# A nanobody against an Alistipes cupin domain protein

The starting design is a nanobody that sits against a cupin domain protein from Alistipes, with its three CDR loops and part of its framework spread over a patch of strands and loops.

Target sequence: MSRNPLRELRGDPGGESGGVVSADSREARTGSTTIVDTSESWDGTALPSYPAGTPRITILRITIAPGERLAMHRHPVINAGVVLQGELTVVAENGLSKTFSAGSGIVELVNTFHYGENQGTVPVDLVMFYAGGADLPLSVKR

Starting nanobody: QVQLQESGGGLVQAGGSLRLSCAASGSLSRFETVGWYRQAPGKQREFVAISFLRSIKYAGSVKGRFTISRDNAKNTVYLQMNSLEPEDTAVYYCNVDLVVIEYWGQGTQVTVSA

Predicted complex (target, then binder):
């Protein structure tokens, strides 16, 4: 009689439970892990209120090629996401910067000009959520 | 890749009108915003008019005088500029934007003389 340990994200407590129709290589545990939980953008600035009126939700899947730097821009809306692959460096207009690696959450600057850059050798892949309103664009260029 | 080409700039007296056009080499309908920016000498570039989804935004200084429109079948964006003032003198740029992907035209000069 073998003991079935519950599996962790990176291994042990050992053993496995038998007994469902699923394939052995696909065992998963129901649970949650906080990626981000904040009222501030990544630079420590307090986030604004959500827009009044009818909300407009946009989710983008974004890929940034190695060595690419995006144009300077600002977001009029709260936006947050998760880096799925690579490392994204974000540089604010005052020179402050932060690098986000795969698995990290990002709460982006609101109404502050910044750019994103992939200084690495693999593509950056991320999902960004934009909490907007009908009368707000997602981005305004410098 | 989308290329943008502006036309319709020139010299005009105050109170006059110009219509700028921006021809795109590809579909405008796939972009989140399509719009016009301008840059006066010694100043940072500023937005003038942005068309997106079901809304249009104008800079306060041009509201009521400028009108953005587009013809998606012709992949062309327009800026009708009426009641021009010397302060409208700038290079006007067409822009299309899908947040992380953007394209700019090379700009067209608008000069408004007193």
């Amino acid at each position: 009689m073998s003991r079935n340990p519950l599996r962790e994200l990176r291994g042990d407590p050992g053993g496995e439970s038998g007994g469902v129709v699923s394939a052995d290589s696909r065992e998963a545990r129901t649970g949650s892990t906080t990626i981000v939980d904040t009222s501030e953008s990544w630079d420590g600035t307090a986030l604004p209120s959500y827009p009044a009126g009818t909300p407009r939700i946009t989710i983008l899947r974004i890929t940034i090629a190695p060595g690419e730097r995006l144009a300077m821009h600002r977001h009029p809306v709260i936006n947050a996401g998760v880096v799925l692959q690579g490392e994204l460096t974000v540089v604010a207009e005052n020179g402050l910067s932060k690098t986000f690696s795969a698995g990290s959450g990002i709460v982006e600057l609101v109404n502050t000009f910044h750019y994103g850059e992939n200084q690495g050798t693999v593509p950056v892949d991320l999902v960004m959520f934009y909490a907007g309103g009908a009368d707000l664009p997602l981005s305004v260029k410098r | 890749q989308v290329q943008l080409q502006e036309s319709g700039g020139g010299l005009v007296q105050a109170g006059g009108s110009l219509r700028l056009s921006c021809a795109a080499s590809g579909s405008l309908s796939r972009f989140e915003t399509v719009g016009w920016y301008r840059q006066a000498p010694g100043k940072q570039r500023e937005f003038v008019a942005i068309s997106f989804l079901r809304s249009i935004k104008y800079a306060g200084s041009v509201k009521g005088r400028f009108t953005i429109s587009r013809d998606n079948a012709k992949n062309t964006v327009y800026l009708q500029m009426n009641s021009l003032e010397p302060e409208d003198t700038a290079v006007y740029y067409c822009n299309v934007d899908l947040v992380v992907i953007e394209y700019w035209g090379q700009g067209t000069q608008v000069t408004v003389s007193a």

Numbering runs sequentially along each chain, not by an antibody scheme. All structures and binding outcomes here are computed predictions, not measurements.

In CDR1, Glu32 forms a salt bridge with target Arg56 and hydrogen bonds to the backbone of target Leu138. In CDR2, Phe52 lies along the target loop from Asp135 to Pro137. CDR3 sets Val99 and Val100 against hydrophobic side chains, while the binder's Tyr37, Asp97, Glu102 and Trp104 gather around target Lys141.

## Trial 1: methionine in place of Val99

When methionine is introduced in place of Val99, predicted binding declines sharply. The valine fits against target Leu60 and Leu138, with its backbone hydrogen bonded to Lys141, whereas the variant cannot be placed reliably. Methionine is also hydrophobic, so its extra length or flexibility may be the difficulty.

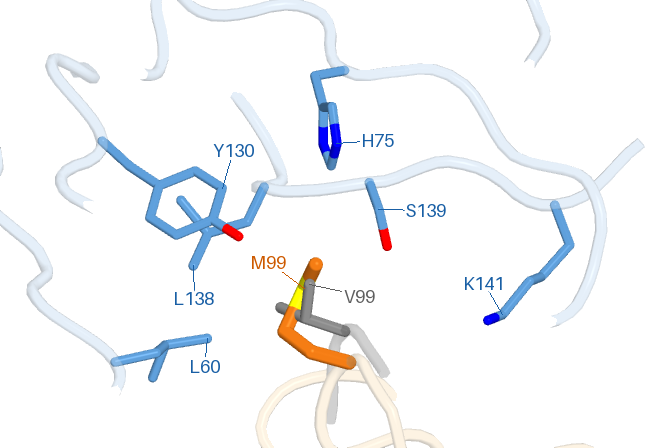
Methionine in place of Val99 near target Leu60, Leu138 and Lys141, with the old side chain gray, the new one orange and target residues blue. Here and below, any dashes link polar atoms that lie close in one sampled model; some don't hold up in repeat predictions, and the text doesn't count them.

## Trial 2: aspartate in place of Glu32, tryptophan in place of Phe52

In silico, affinity with Asp32 and Trp52 improves over the starting design. The shorter acid keeps glutamate's contacts with target Arg56 and Leu138. Tryptophan covers the same loop as phenylalanine and adds hydrogen bonds to the backbone of target Ala134 and Leu136, as its ring NH allows. Binder Leu98 and Val99 also pick up target Leu60 and Tyr130, respectively. The edits cannot be credited separately, and both are carried forward.

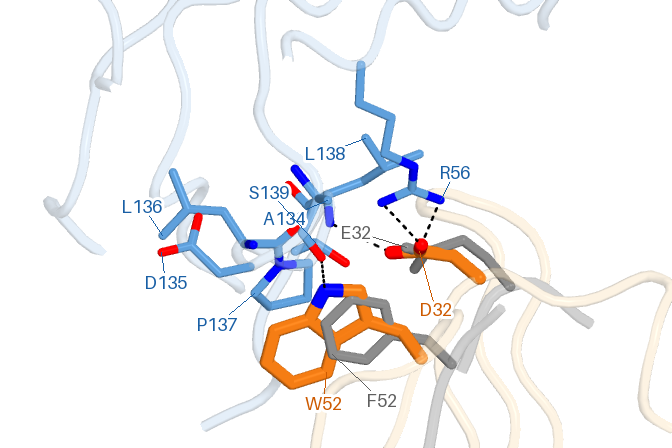
Aspartate in place of Glu32 and tryptophan in place of Phe52, with target Arg56 and Ala134 through Ser139.

## Trial 3: leucine in place of Trp52

Once leucine replaces Trp52, binding is expected to decrease relative to the best design so far. Leucine reaches only target Pro137, giving up the rest of the loop and its backbone hydrogen bonds. This surface seems to prefer a broad ring that can also donate a hydrogen bond.

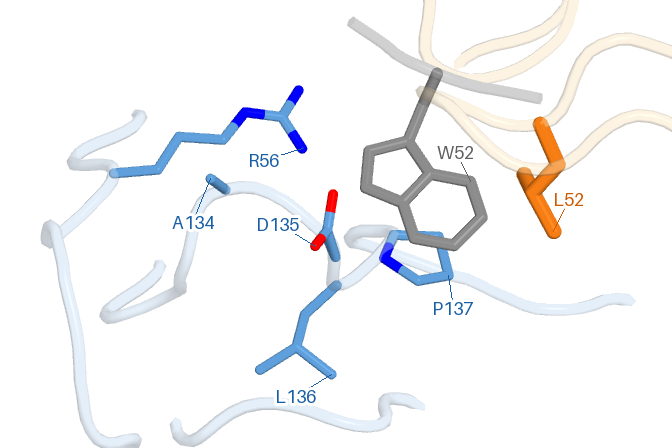
Leucine in place of Trp52, beside target Ala134 through Pro137.

## Trial 4: arginine in place of Asp32

Next to the best design so far, the Arg32 variant is predicted to bind far worse. No dependable arrangement of the complex emerges. A long, positive side chain replaces the partner of target Arg56, so repulsion and crowding are both plausible causes.

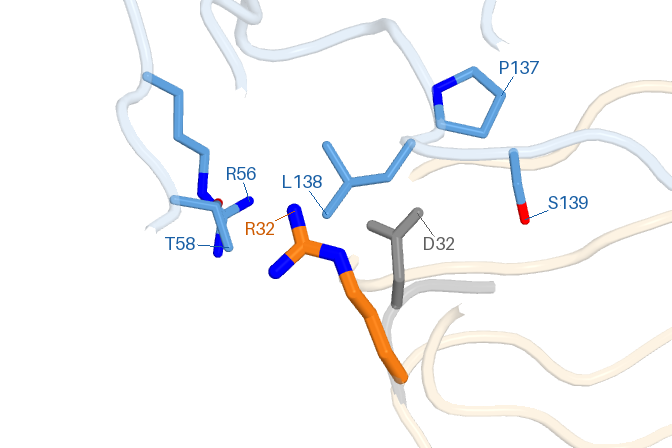
Arginine in place of Asp32, near target Arg56 and Leu138.

## Trial 5: serine in place of Asp97

With serine in place of Asp97 in CDR3, modelled binding declines. Aspartate hydrogen bonds to target Ser139 and forms a salt bridge with Lys141, while serine, probably too short, holds neither. Binder Trp52 also loses its backbone hydrogen bonds, suggesting that the effect spreads across the interface.

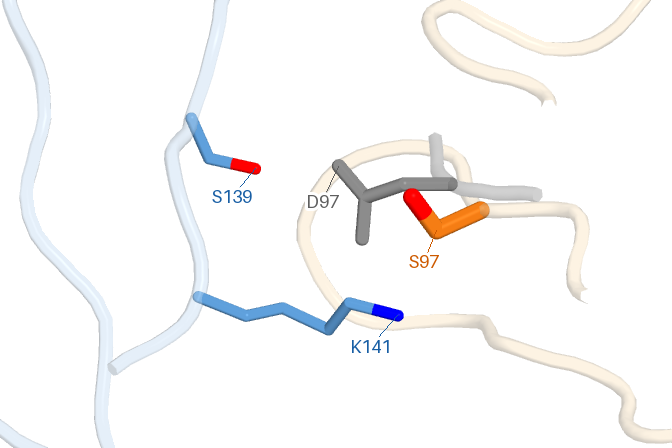
Serine in place of Asp97, with target Ser139 and Lys141.

## Trial 6: asparagine in place of Asp32, glutamate in place of Asp97

The computed affinity with Asn32 and Glu97 falls below that of the best design so far. Asparagine trades the salt bridge with target Arg56 for a hydrogen bond and loses the bond to the Leu138 backbone. Glutamate keeps the charge at 97 but only grazes target Ser139 and Lys141, perhaps because it is too long. Either edit could be responsible.

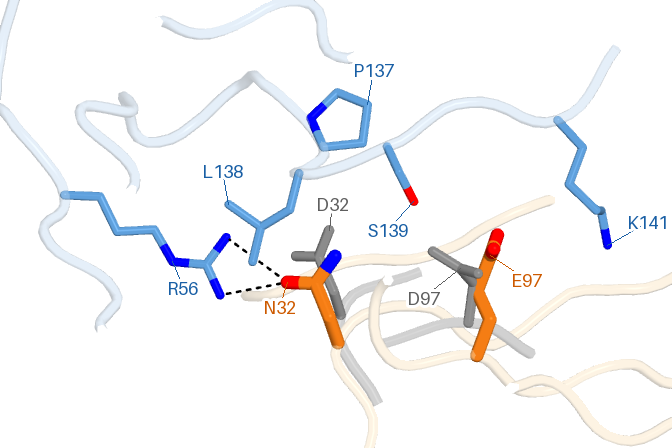
Asparagine in place of Asp32 and glutamate in place of Asp97, with target Arg56, Leu138, Ser139 and Lys141.

## Trial 7: methionine in place of Asp32, tyrosine in place of Asp97

Once Met32 and Tyr97 are in, binding is expected to weaken. Methionine still touches target Leu138, and tyrosine rests against Ser139 and Lys141, but the aspartates' salt bridges and hydrogen bonds are gone. Packing appears a poor substitute for those polar contacts, though the loss cannot be divided between the positions.

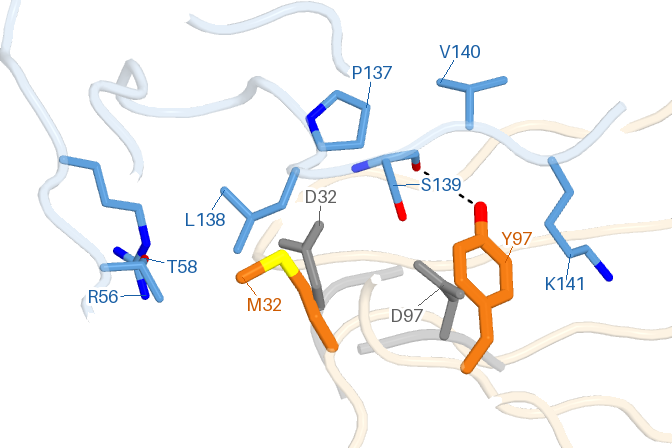
Methionine in place of Asp32 and tyrosine in place of Asp97, near target Arg56 and Pro137 through Lys141.

## Trial 8: glutamine in place of Asp32

Against the best design so far, the Gln32 variant is predicted to bind much worse. Its position on the target is uncertain. Losing the charge opposite target Arg56 may contribute, but the variants with neutral asparagine or methionine here still dock, so the contacts do not explain the size of the drop.

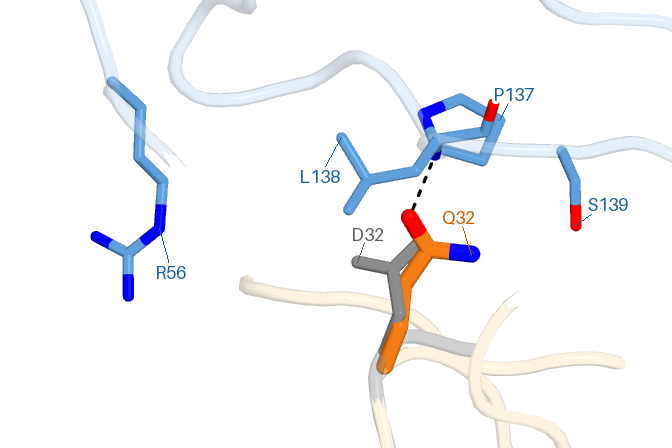
Glutamine in place of Asp32, beside target Arg56 and Leu138.

## Trial 9: asparagine in place of Asp97

When asparagine takes the place of Asp97, predicted binding holds about steady. The amide keeps the hydrogen bond to target Ser139 and makes one to Lys141, which now forms a salt bridge with binder Glu102. Taken with serine, this suggests that reach and hydrogen bonding matter more here than charge. With no clear gain, Asp97 stays.

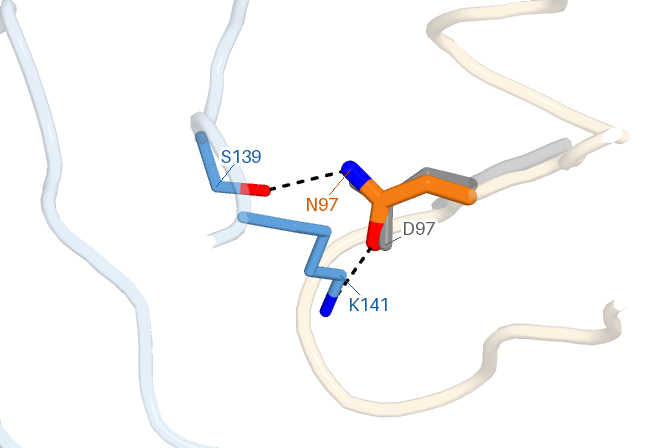
Asparagine in place of Asp97, with target Ser139 and Lys141.

## Trial 10: phenylalanine in place of Asp32, arginine in place of Thr33

In silico, affinity with Phe32 and Arg33 drops far below the best design so far. The variant finds no convincing seat. Asp32 pairs with target Arg56 and Thr33 sits against Pro137, so the edits remove an acid and add both bulk and positive charge in what may be a tight spot.

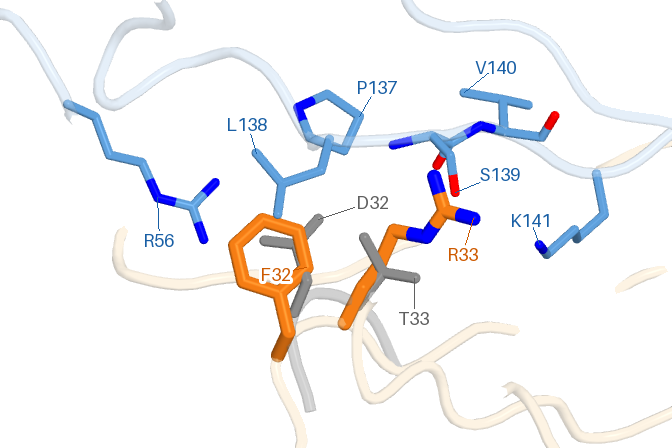
Phenylalanine in place of Asp32 and arginine in place of Thr33, laid onto the earlier design's pose near target Arg56 and Pro137.

## Trial 11: glutamates in place of Trp52 and Leu53

With glutamate at both CDR2 positions, binding is expected to decrease. Glu52 makes no lasting contact, and Glu53 leaves target Arg56, where leucine rested, for a salt bridge with target Arg74. The binder shifts, Asp32 loses its partners, and binder Arg30 comes close to the like-charged Arg56. The new salt bridge apparently cannot repay all this.

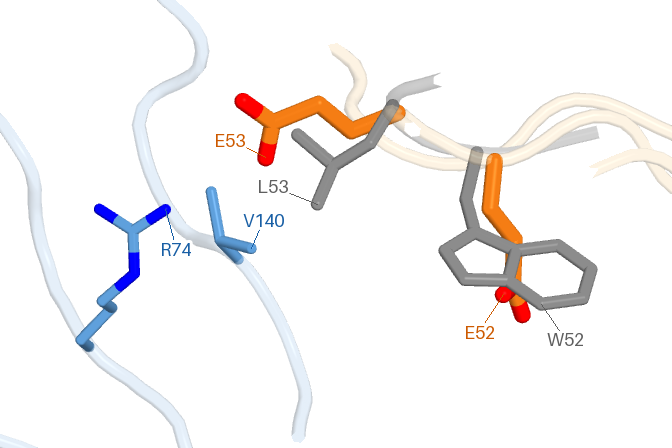
Glutamates in place of Trp52 and Leu53, with target Arg74 and Val140 and the old binder laid onto the new pose.

## Trial 12: valine in place of Asp32, asparagine in place of Leu53

Next to the best design so far, the variant with Val32 and Asn53 is predicted to bind far worse. It yields no trustworthy complex. Both original residues meet target Arg56, one by charge and one by packing, so changing them together may leave that arginine unsupported.

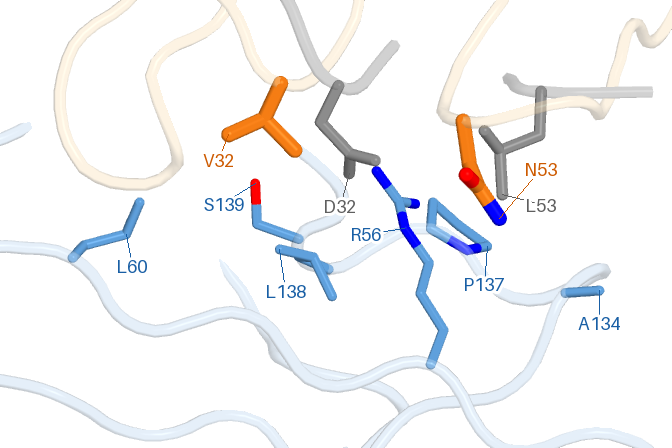
Valine in place of Asp32 and asparagine in place of Leu53, near target Arg56 and Leu138.

## Trial 13: glutamate in place of Thr33

When glutamate is introduced in place of Thr33, modelled binding declines steeply. Threonine sits against target Pro137, and the variant has no well-defined placement. A proline ring offers a carboxylate nothing to pair with, and the longer side chain may not fit.

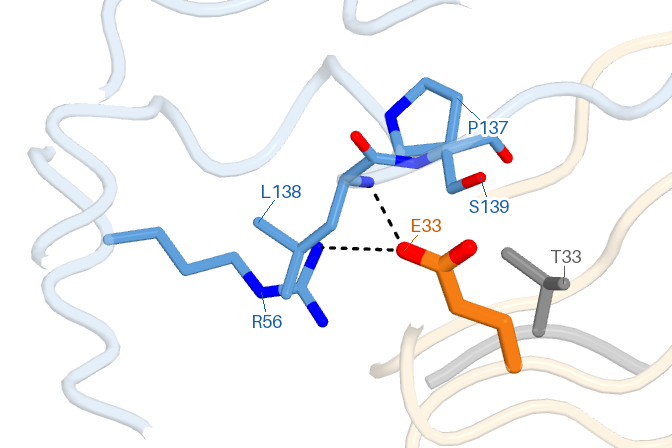
Glutamate in place of Thr33, near target Pro137.

## Trial 14: tyrosine in place of Phe31, glycine in place of Val100

The computed affinity with Tyr31 and Gly100 improves over the best design so far. Neither aromatic at 31 makes sustained contact. Glycine gives up valine's packing against target Ile62 and Leu70 but forms a main-chain hydrogen bond with Ala71, plausibly because the backbone can now come closer. The binder shifts, and Asp32 exchanges its salt bridge with target Arg56 for hydrogen bonds to Ser139. Both edits are carried forward, their separate shares unknown.

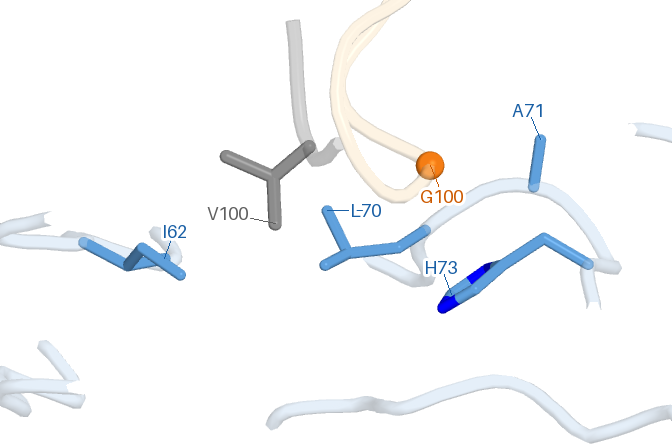
Glycine in place of Val100, with target Ile62, Leu70, Ala71 and His73.

## Trial 15: phenylalanine in place of Asp32, leucine in place of Gly100

Once Phe32 and Leu100 are introduced, binding is expected to fall far below the best design so far. The complex is too uncertain to read. Phenylalanine cannot reproduce aspartate's side-chain hydrogen bonds to the target loop at Leu138 and Ser139, and leucine may obstruct the approach to target Ala71.

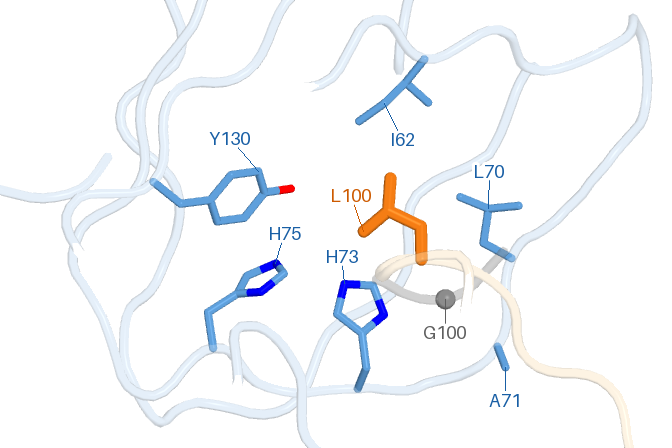
Leucine in place of Gly100, near target Ile62, Leu70 and Ala71.

## Trial 16: isoleucine in place of Gly100

Next to the best design so far, the Ile100 variant is predicted to bind worse. The binder shifts, recovering the packing against target Ile62 and Leu70 and the salt bridge from Asp32 to target Arg56, but losing the main-chain bond to Ala71. Since Tyr31 is unchanged, this supports a role for glycine itself, whose close approach seems worth more than a branched side chain.

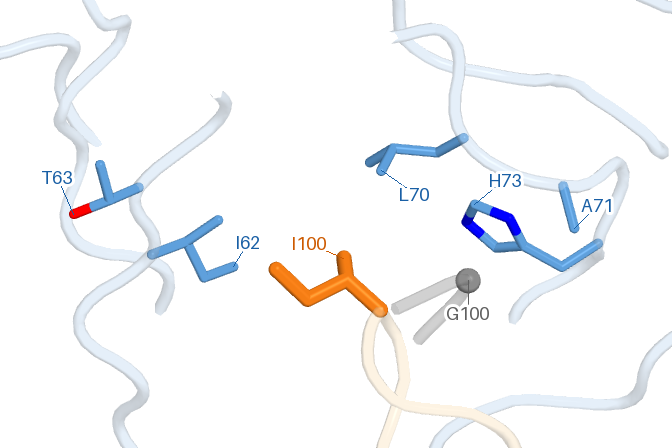
Isoleucine in place of Gly100, with target Ile62, Leu70 and Ala71.

## Trial 17: glutamate in place of Arg30

When glutamate is introduced in place of Arg30 in CDR1, predicted binding improves greatly. Neither residue holds a direct contact, so the effect looks indirect. Asp32 regains its salt bridge with target Arg56 and meets Pro137, though it lets go of the Ser139 side chain, and binder Tyr37 settles against target Lys141. Reversing the charge may make CDR1 a better electrostatic match for Arg56. The edit is kept.

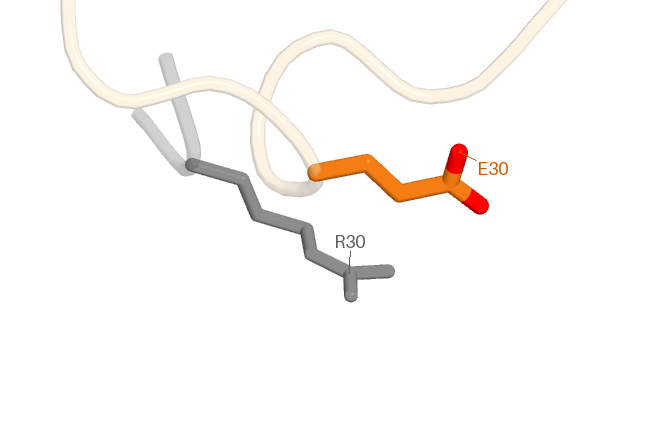
Glutamate in place of Arg30, with no target residue close enough to be drawn.

## The best design overall

The best design carries Glu30, Tyr31, Asp32, Trp52 and Gly100. It is predicted to bind far better than the start, with a confidently modelled interface.

Final nanobody: QVQLQESGGGLVQAGGSLRLSCAASGSLSEYDTVGWYRQAPGKQREFVAISWLRSIKYAGSVKGRFTISRDNAKNTVYLQMNSLEPEDTAVYYCNVDLVGIEYWGQGTQVTVSA

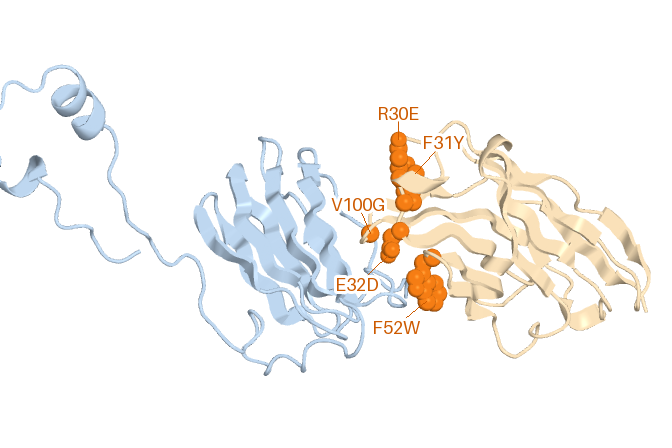
The whole final complex, with the target pale blue, the binder pale orange and side chains that differ from the start as orange spheres.

## What this target wants from a binder

In CDR1, the predictions favor an acid at 32, facing target Arg56 and the Leu138 backbone, with glutamate over arginine at 30 and the small threonine retained at 33. In CDR2, they favor tryptophan at 52 along the target loop from Asp135 to Pro137, with Leu53 left against Arg56.

In CDR3, they favor aspartate or asparagine at 97 for target Ser139 and Lys141, the lysine also being cradled by binder Tyr37, Glu102 and Trp104. Position 99 suits a compact valine among target Leu60, His75, Tyr130 and Leu138, and 100 suits glycine, whose backbone bonds to target Ala71.

The predictions argue against positive or neutral replacements for the acid at 32, long charged side chains at 33, giving up the ring at 52, serine at 97, methionine at 99 and bulky side chains at 100.